Scientist: The site on ATP synthase subunit delta from a Rhodothermaceae bacterium mixes greasy side chains with charged and polar ones. How does a small helical binder cover the first kind while satisfying the second?

The target sequence is: MTSSVVAQRYAQALFNETTTVSSVTDDVALLIQTLSNSSELERCLKSPVIPRHKKSAILQTLFAEYVHAVTLRFLQMLVQRGREPLLSTILDRFLVLSDESQGITPVHARVYSELSEDEQARLQSVLSTRLNRTVRLQVTEDPALMGGIVLEIGDTVYDGSVQHQLSLLQGRLHVQA

The starting binder, 63 residues long, is: DEFDDKEIDILVNAIAGQLELKKENGKLSKKDVKELSKAFNDGAKEGKDYDEVMEEFRKKMNQ

Computed backbone of the complex, before any changes:
Amino acid sequence: MTSSVVAQRYAQALFNETTTVSSVTDDVALLIQTLSNSSELERCLKSPVIPRHKKSAILQTLFAEYVHAVTLRFLQMLVQRGREPLLSTILDRFLVLSDESQGITPVHARVYSELSEDEQARLQSVLSTRLNRTVRLQVTEDPALMGGIVLEIGDTVYDGSVQHQLSLLQGRLHVQA
Amino acid sequence: DEFDDKEIDILVNAIAGQLELKKENGKLSKKDVKELSKAFNDGAKEGKDYDEVMEEFRKKMNQ
């Protein structure tokens, strides 16, 4: 069984066990952000030389006061079953399930320089209006772009102006029925 | 090894600080995350505890 199949099964199990998907989704978003902000934490969790009881203690210390009990129990279960190296993949798969259940369209934007809060809110609003869907926007800085924005919407990549790419996307959505 | 107990303690403190500041301020920039990690690494060399590093960092954020 491949790592992606295993990760999907754990994500599905978490999704099926929770009665409050939005609360667990907020926890998952926090965990993803924390892992993305610390490559050392992810390396620590993936390390085969760090004992499982220590990985459990790290997760407890960091997250017990910030996540719901079901989420913390899930993290501890992953460590007990030796699946903690898959944590980031499992969390990503959970977000896909959560987004599908709520009709949310995930969008990843790579931008030349950091967007202000106002700029991110405007981009999210424009995307939501043009796609006629609720959008979950994730923004990553990429100085190599030298300007402009690259949007990833589903499996499609739009390179260039937000307005131009949104217009192209709307045309494709109208013909896909 | 690459993750001795002291290095893990510094890592945990840096992430705990990140979570605390995000809760207080609603967000934390990637620049602030990097600077906080550096502050905990430097503070460990100087014998500073968690609260000392956090207090100094909060002052820096408010300038």
């Amino acid at each position: 069984m491949t790592s992606s199949v295993v990760a999907q099964r754990y994500a599905q199990a978490l999704f099926n066990e929770t009665t409050t998907v939005s609360s667990v989704t907020d926890d998952v978003a926090l965990l993803i952000q924390t892992l993305s902000n610390s490559s050392e934490l992810e390396r620590c969790l993936k390390s085969p030389v760090i004992p499982r009881h220590k990985k459990s203690a790290i997760l407890q210390t960091l997250f017990a006061e910030y996540v719901h009990a079901v989420t913390l129990r899930f993290l501890q279960m992953l460590v007990q079953r030796g699946r903690e190296p898959l944590l980031s993949t499992i969390l990503d798969r959970f977000l896909v399930l959560s987004d599908e259940s709520q009709g949310i369209t995930p969008v990843h934007a790579r931008v030349y320089s950091e967007l202000s809060e106002d700029e991110q809110a405007r981009l999210q609003s424009v995307l939501s209006t043009r796609l006629n869907r609720t959008v979950r926007l994730q923004v990553t800085e990429d100085p190599a772009l030298m300007g402009g924005i690259v949007l990833e919407i589903g499996d499609t990549v739009y390179d260039g102006s937000v307005q131009h790419q949104l217009s192209l996307l709307q045309g494709r959505l109208h013909v896909q029925a | 090894d690459e993750f001795d107990d002291k290095e893990i303690d510094i890592l945990v403190n840096a992430i705990a600080g990140q979570l605390e500041l995000k809760k207080e301020n609603g967000k934390l920039s990637k620049k602030d995350v990097k600077e906080l990690s550096k502050a905990f690494n430097d503070g460990a060399k100087e014998g500073k505890d968690y609260d000392e590093v956090m207090e100094e960092f909060r002052k820096k954020m408010n300038q």

Colleague: Mostly with its first helix. The binder's Ile8, Val12, Ile15 and Leu19 lie along a hydrophobic strip that includes the target's Ile58, Leu41, Leu62 and Phe63, with salt bridges toward either end. All structures and binding outcomes here are computed, and none has been checked by experiment.

Scientist: Each variant makes substitutions in the incumbent, the best binder so far. What does Phe3Arg do?

Colleague: It is disfavored by the calculation. Phe3, in the binder's opening loop, rests against the target's Arg43, Cys44 and Ile50, whereas arginine finds no lasting partner. A positive charge probably suits neither that nonpolar surface nor the nearby Arg43.

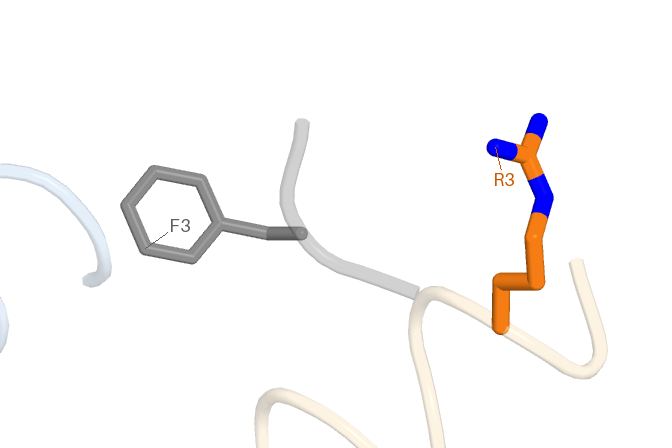
Phe3Arg, with the old binder laid onto the new pose and the old side chain gray, the new orange; target residues, blue in close-ups, are too distant to appear here. Dashes in these pictures mark polar contacts in a single prediction; the discussion ignores those that don't recur across predictions.

Scientist: And Glu2Met, Leu11Ala and Leu19Ile together?

Colleague: Predicted binding is sharply reduced, and no reliable pose remains. In the incumbent, Glu2 forms a salt bridge with the target's Arg43, Leu11 leans on its Glu40, and Leu19 nestles among its Leu30, Phe63 and Tyr66. Lost charge, lost bulk or altered branching could each be responsible.

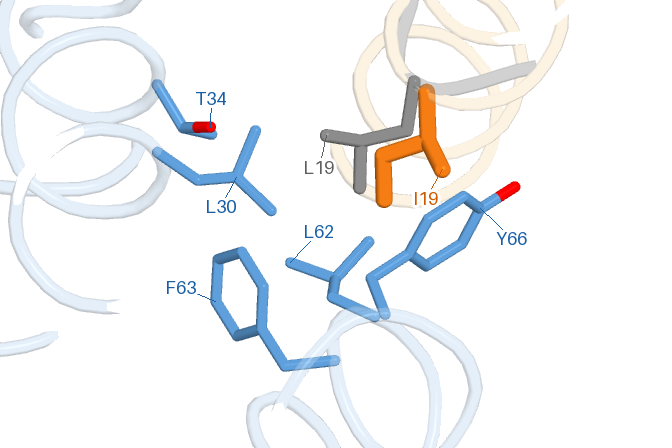
Leu19Ile overlaid on the earlier pose, with target Leu30, Phe63 and Tyr66.

Scientist: What about Ile8Thr, Leu19Ala and Lys27Leu?

Colleague: The modelled interface deteriorates badly, leaving the binder's placement uncertain. The substitutions make Ile8 more polar beside the target's Lys54 and Ile58, shorten Leu19, and remove the salt bridge from Lys27 to the target's Glu117. Their effects can't be separated.

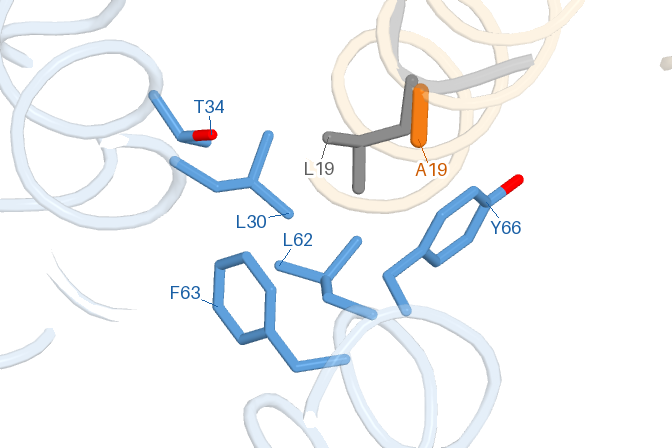
Leu19Ala overlaid on the earlier pose, near target Leu30, Phe63 and Tyr66.

Scientist: How does Asp5Ser with Lys22Arg fare?

Colleague: The modelled interaction gets weaker. Arg22 keeps the hydrogen bond and packing that lysine has with the target's Gln33, but Ser5 gives up aspartate's salt bridge to the target's Lys54. That missing charge pair is the likelier cause.

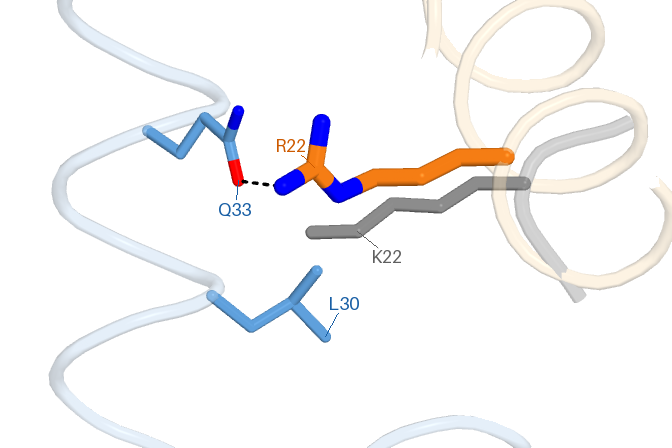
Lys22Arg beside target Leu30 and Gln33.

Scientist: Leu19Trp on its own?

Colleague: It is expected to reduce affinity greatly, and no dependable pose emerges. Tryptophan is hydrophobic too, but its rigid double ring is probably too large for the space leucine fills between the target's Leu30, Phe63 and Tyr66.

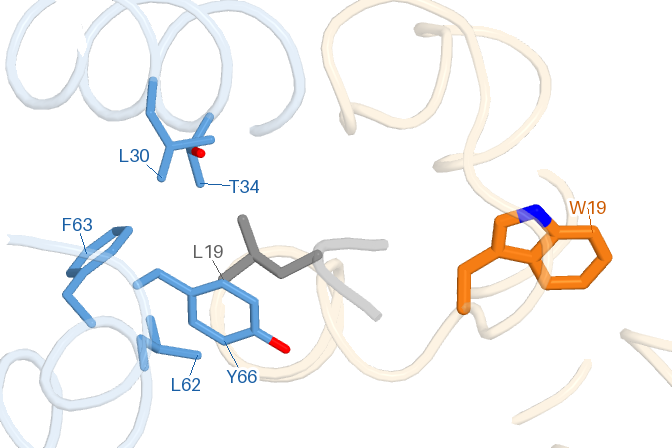
Leu19Trp overlaid on the earlier pose, among target Leu30, Phe63 and Tyr66.

Scientist: And Val12Met with Leu19Phe?

Colleague: The calculation strongly disfavors the pair and can't place the binder with confidence. Val12 sits against the target's Ile58 and Leu62, so both substitutions add bulk along the hydrophobic strip. Crowding is plausible at either position.

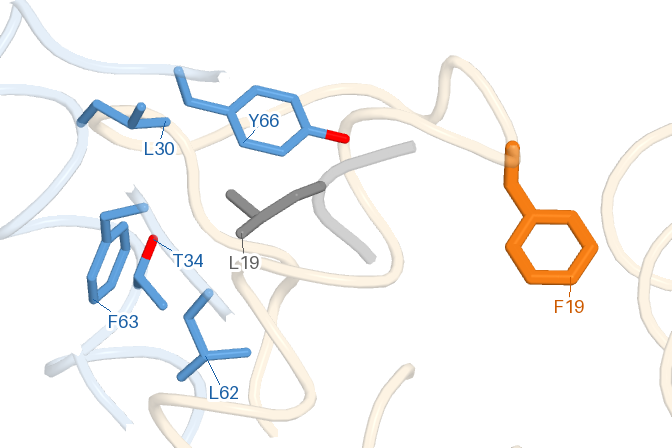
Leu19Phe overlaid on the earlier pose, with target Leu30, Leu62, Phe63 and Tyr66.

Scientist: What happens with Lys22Asn and Lys27Asn?

Colleague: Predicted binding is essentially unchanged, so the incumbent stays. Asn22 only grazes the target's Gln33, and Asn27 trades the Glu117 salt bridge for a hydrogen bond to that same Gln33. The binder's Gln18 also settles against the target's Asn37. These gains may offset the losses.

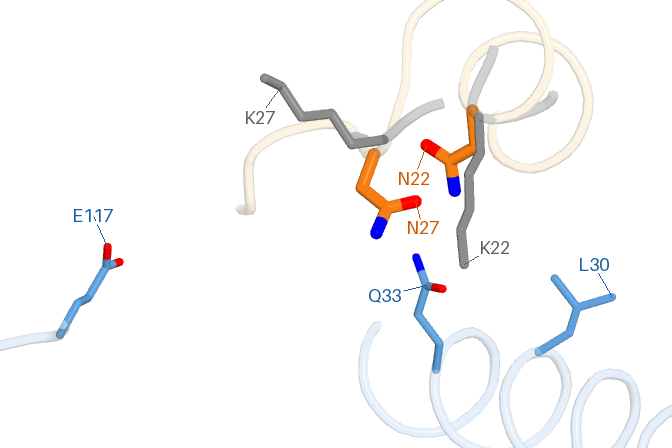
Lys22Asn and Lys27Asn with target Leu30, Gln33 and Glu117.

Scientist: Phe3Tyr, Leu11Lys and Ile15His?

Colleague: The modelled interaction gets much weaker, with no trustworthy pose. All three put polar groups on nonpolar side-chain positions, including Ile15, which lies against the target's Ser38, Leu41 and Leu62. Burying such groups without partners is costly, which may explain the result.

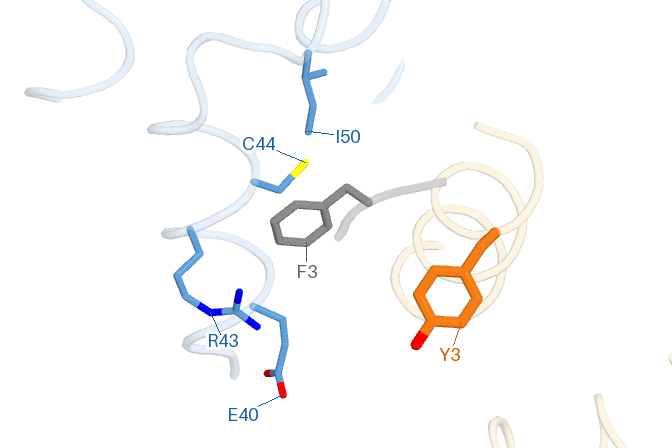
Phe3Tyr overlaid on the earlier pose, near target Arg43, Cys44 and Ile50.

Scientist: What does Leu28Ile do?

Colleague: The modelled interface improves, and this variant becomes the incumbent. Leu28, in the loop between the binder's first two helices, has no steady target contact, while isoleucine brushes the target's Gln33 and Asn37. The binder's Lys22 loses its hydrogen bond to Gln33 but gains packing against the target's Leu30. Perhaps the branching helps the loop settle, since the direct contact is so light.

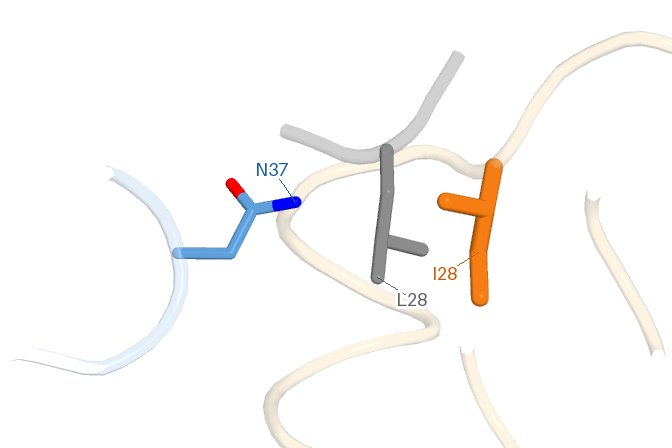
Leu28Ile near target Asn37.

Scientist: On that background, Ile15Val, Gln18Met and Asn41Gln?

Colleague: They are favored by the calculation, and all three carry forward. Val15 keeps the target's Leu41 and Leu62 but lets go of Ser38. Met18 lies against the target's Asn37, which glutamine only skims, and the binder's Leu11 now also reaches the target's Leu41 and Cys44. Position 41 of the binder makes no steady contact either way. The helix may seat more snugly, though no single substitution can take the credit.

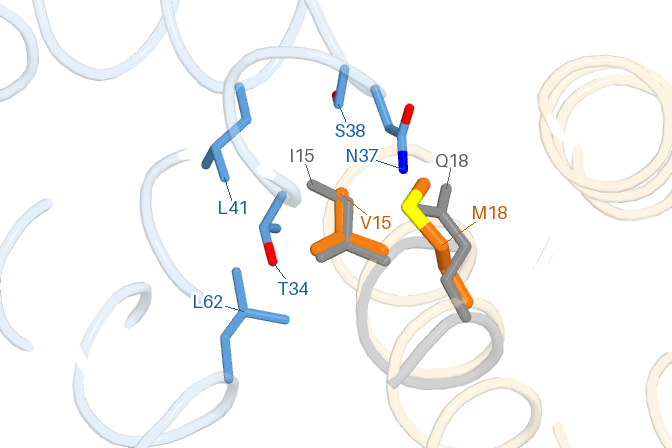
Ile15Val and Gln18Met with target Asn37, Ser38, Leu41 and Leu62.

Scientist: Next, Leu19Met with Lys23Tyr?

Colleague: Predicted binding is greatly reduced, and the pose becomes unreliable. Leu19 by now touches the target's Leu62 as well as Leu30, Phe63 and Tyr66, and Lys23 lies along that Tyr66. Flexible methionine may fill the pocket less well, or the new ring may crowd its rim.

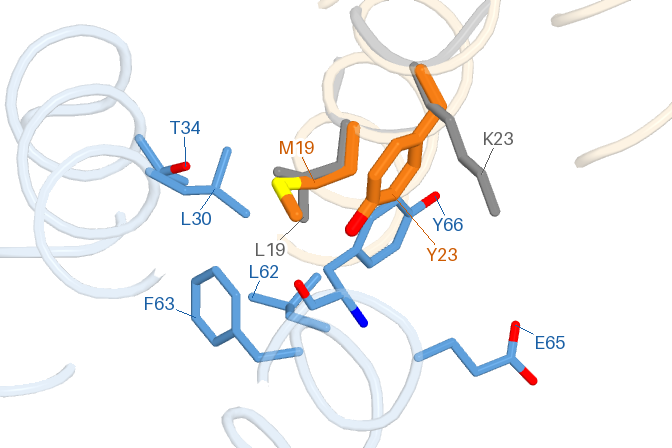
Leu19Met and Lys23Tyr overlaid on the earlier pose, near target Leu30, Phe63 and Tyr66.

Scientist: How about Leu11Phe and Glu20Asp?

Colleague: That pair is expected to reduce affinity severely, and it yields no convincing pose. Leu11 fits against the target's Glu40, Leu41 and Cys44, where a ring may lack room. Glu20 has a backbone hydrogen bond with the target's Tyr66, and aspartate, a poorer helix former, could disturb it.

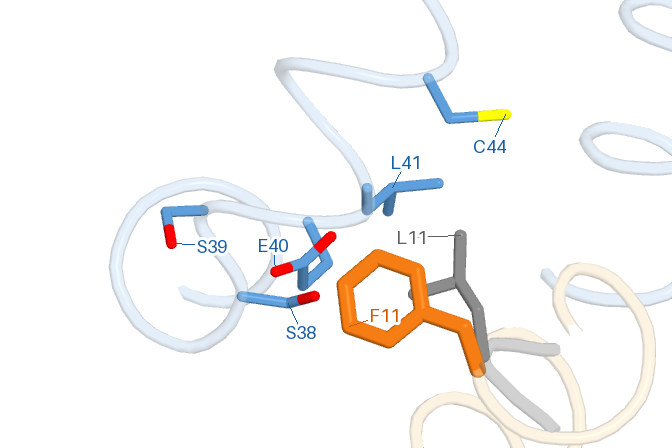
Leu11Phe overlaid on the earlier pose, beside target Glu40, Leu41 and Cys44.

Scientist: And Lys6Glu alone?

Colleague: It is heavily disfavored by the calculation, and the contacts don't explain why. Neither side chain steadily touches the target, and the binder's Lys22 even regains its hydrogen bond to the target's Gln33. One possibility is that another negative charge unsettles the binder's already acidic N-terminus.

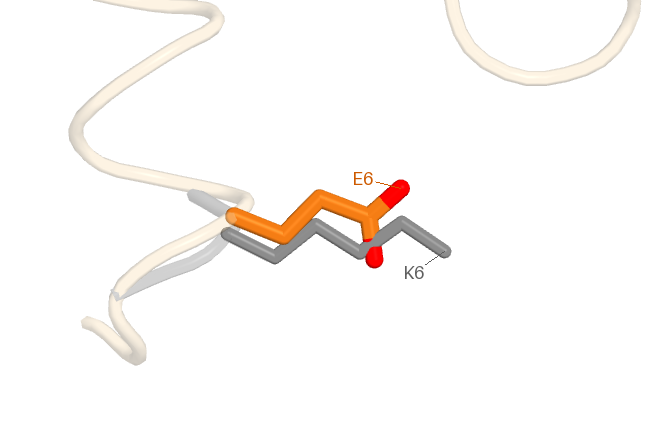
Lys6Glu, with no target residue near enough to draw.

Scientist: What of Val15Phe with Val33Thr?

Colleague: The modelled interface deteriorates drastically, with no credible pose. Val15 faces the target's Leu41 and Leu62, where phenylalanine could wedge the helices apart. Threonine also adds a hydroxyl where the binder's second helix meets the target's Asn37, so the cause stays open.

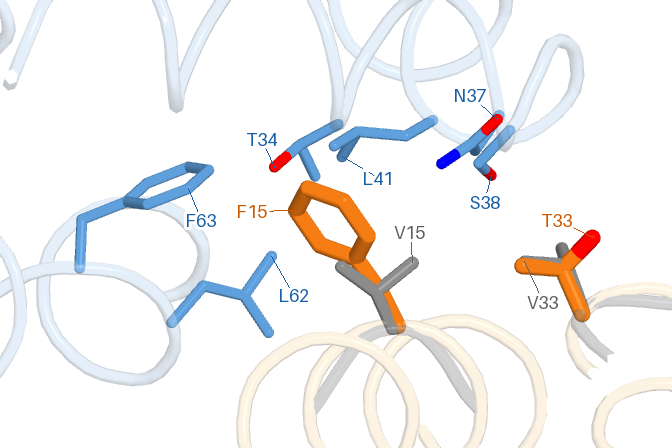
Val15Phe and Val33Thr overlaid on the earlier pose, with target Asn37, Leu41 and Leu62.

Scientist: Asp5Met with Lys22Arg?

Colleague: The modelled interaction gets far weaker, and the binder's position is left in doubt. Methionine can't replace the salt bridge to the target's Lys54, and arginine alters the side chain lying against the target's Leu30 and Gln33. Both variants that remove Asp5 also carry Arg22, so blaming the lost charge remains an inference.

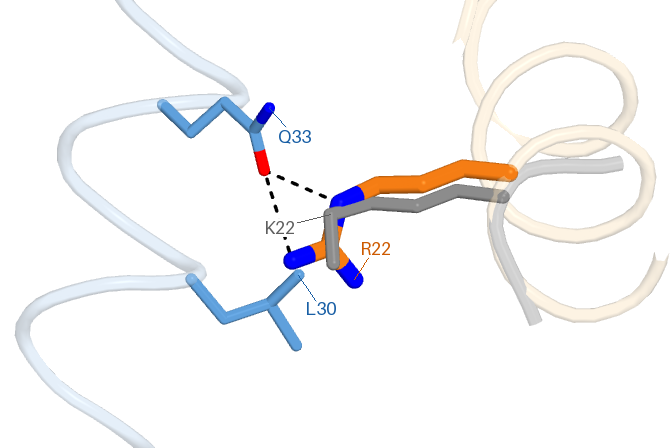
Lys22Arg next to target Leu30 and Gln33.

Scientist: What about Asp1Ser, Phe3Leu and Glu46Lys?

Colleague: Predicted binding is reduced. Leu3 holds the target's Arg43 and Cys44 but no longer reaches Ile50, and the binder's Leu11 loses Cys44. Ser1 makes only glancing contact with Arg43, and the binder's position 46 has no steady partner before or after. Thinner packing without the ring is a reasonable guess.

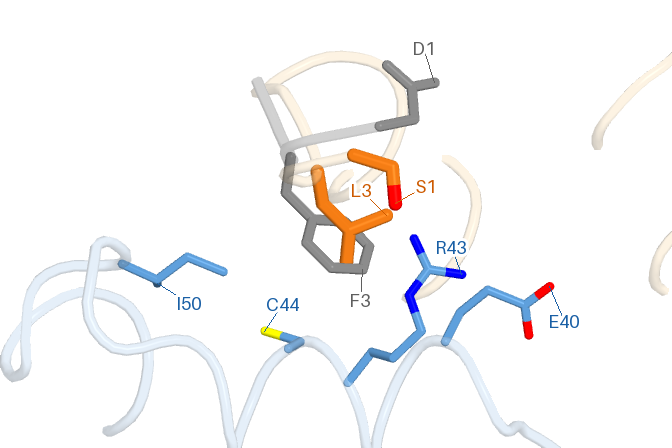
Phe3Leu and Asp1Ser with target Arg43, Cys44 and Ile50.

Scientist: And Val33Ala with Ser37Thr?

Colleague: Together they are expected to enhance affinity, making this the incumbent. On the binder's second helix, Ala33 still meets the target's Asn37, and Thr37 lightly touches the target's Glu40, where serine has no steady contact. The binder's Lys22 also recovers its hydrogen bond to the target's Gln33. Alanine's small size and liking for helices may help, but neither substitution is tested alone.

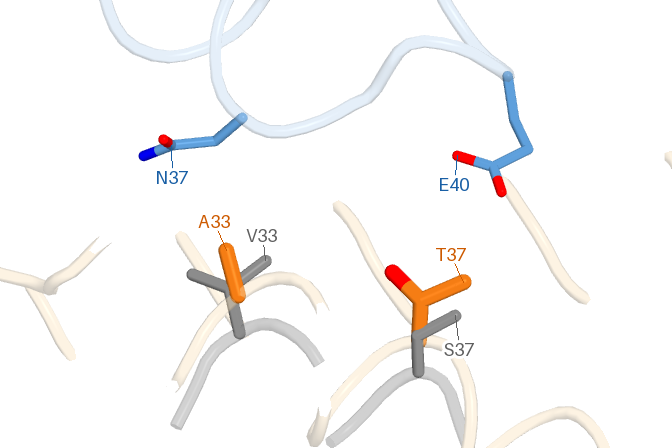
Val33Ala and Ser37Thr beside target Asn37 and Glu40.

Scientist: Val12Ala, Glu20Asp and Lys30His?

Colleague: The calculation disfavors them by a wide margin and finds no secure pose. Val12 covers the target's Ile58, so alanine may leave a gap. Glu20 only skims the target's Tyr66, and the binder's Lys30 the target's Ser36 and Asn37. Still, Asp20 appears in another variant that fares very poorly, so it is also a suspect.

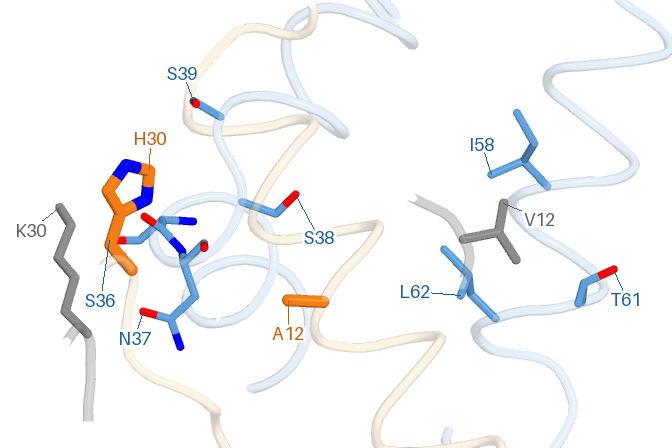
Val12Ala and Lys30His overlaid on the earlier pose, near target Ser36, Asn37 and Ile58.

Scientist: Which design comes out best overall?

Colleague: The one carrying Ile15Val, Gln18Met, Leu28Ile, Val33Ala, Ser37Thr and Asn41Gln. Its modelled interface is confident, and predicted binding is greatly improved over the start.

Its sequence is: DEFDDKEIDILVNAVAGMLELKKENGKISKKDAKELTKAFQDGAKEGKDYDEVMEEFRKKMNQ

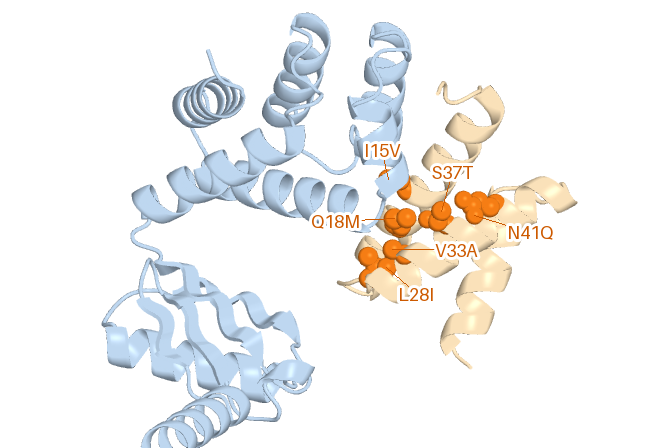
The whole final complex, with the target pale blue, the binder pale orange and side chains that differ from the start as orange spheres.

Scientist: So what does this target want from a binder?

Colleague: The predictions favor a helix with modestly sized aliphatic side chains: Ile8 and Val12 on the target's Ile58, Leu11 and Val15 around its Leu41, and Leu19 among its Leu30, Leu62, Phe63 and Tyr66. Every variant that replaces Leu19 fares far worse, though only tryptophan is tested alone. At one end, they favor the binder's Phe3 ring against the target's Arg43, Cys44 and Ile50, and probably an acidic residue at position 5 for the target's Lys54.

Around the target's Gln33 and Asn37 there is more freedom. The favored variants bring the binder's Met18, Ile28 and Ala33 there, and its Lys22 and Lys27 can be exchanged together for asparagine at no clear predicted cost. The calculations argue against aromatic bulk or polar groups along the hydrophobic strip, against trimming its residues to alanine, and against reversing the charge of the binder's Lys6, even though that residue makes no steady contact with the target.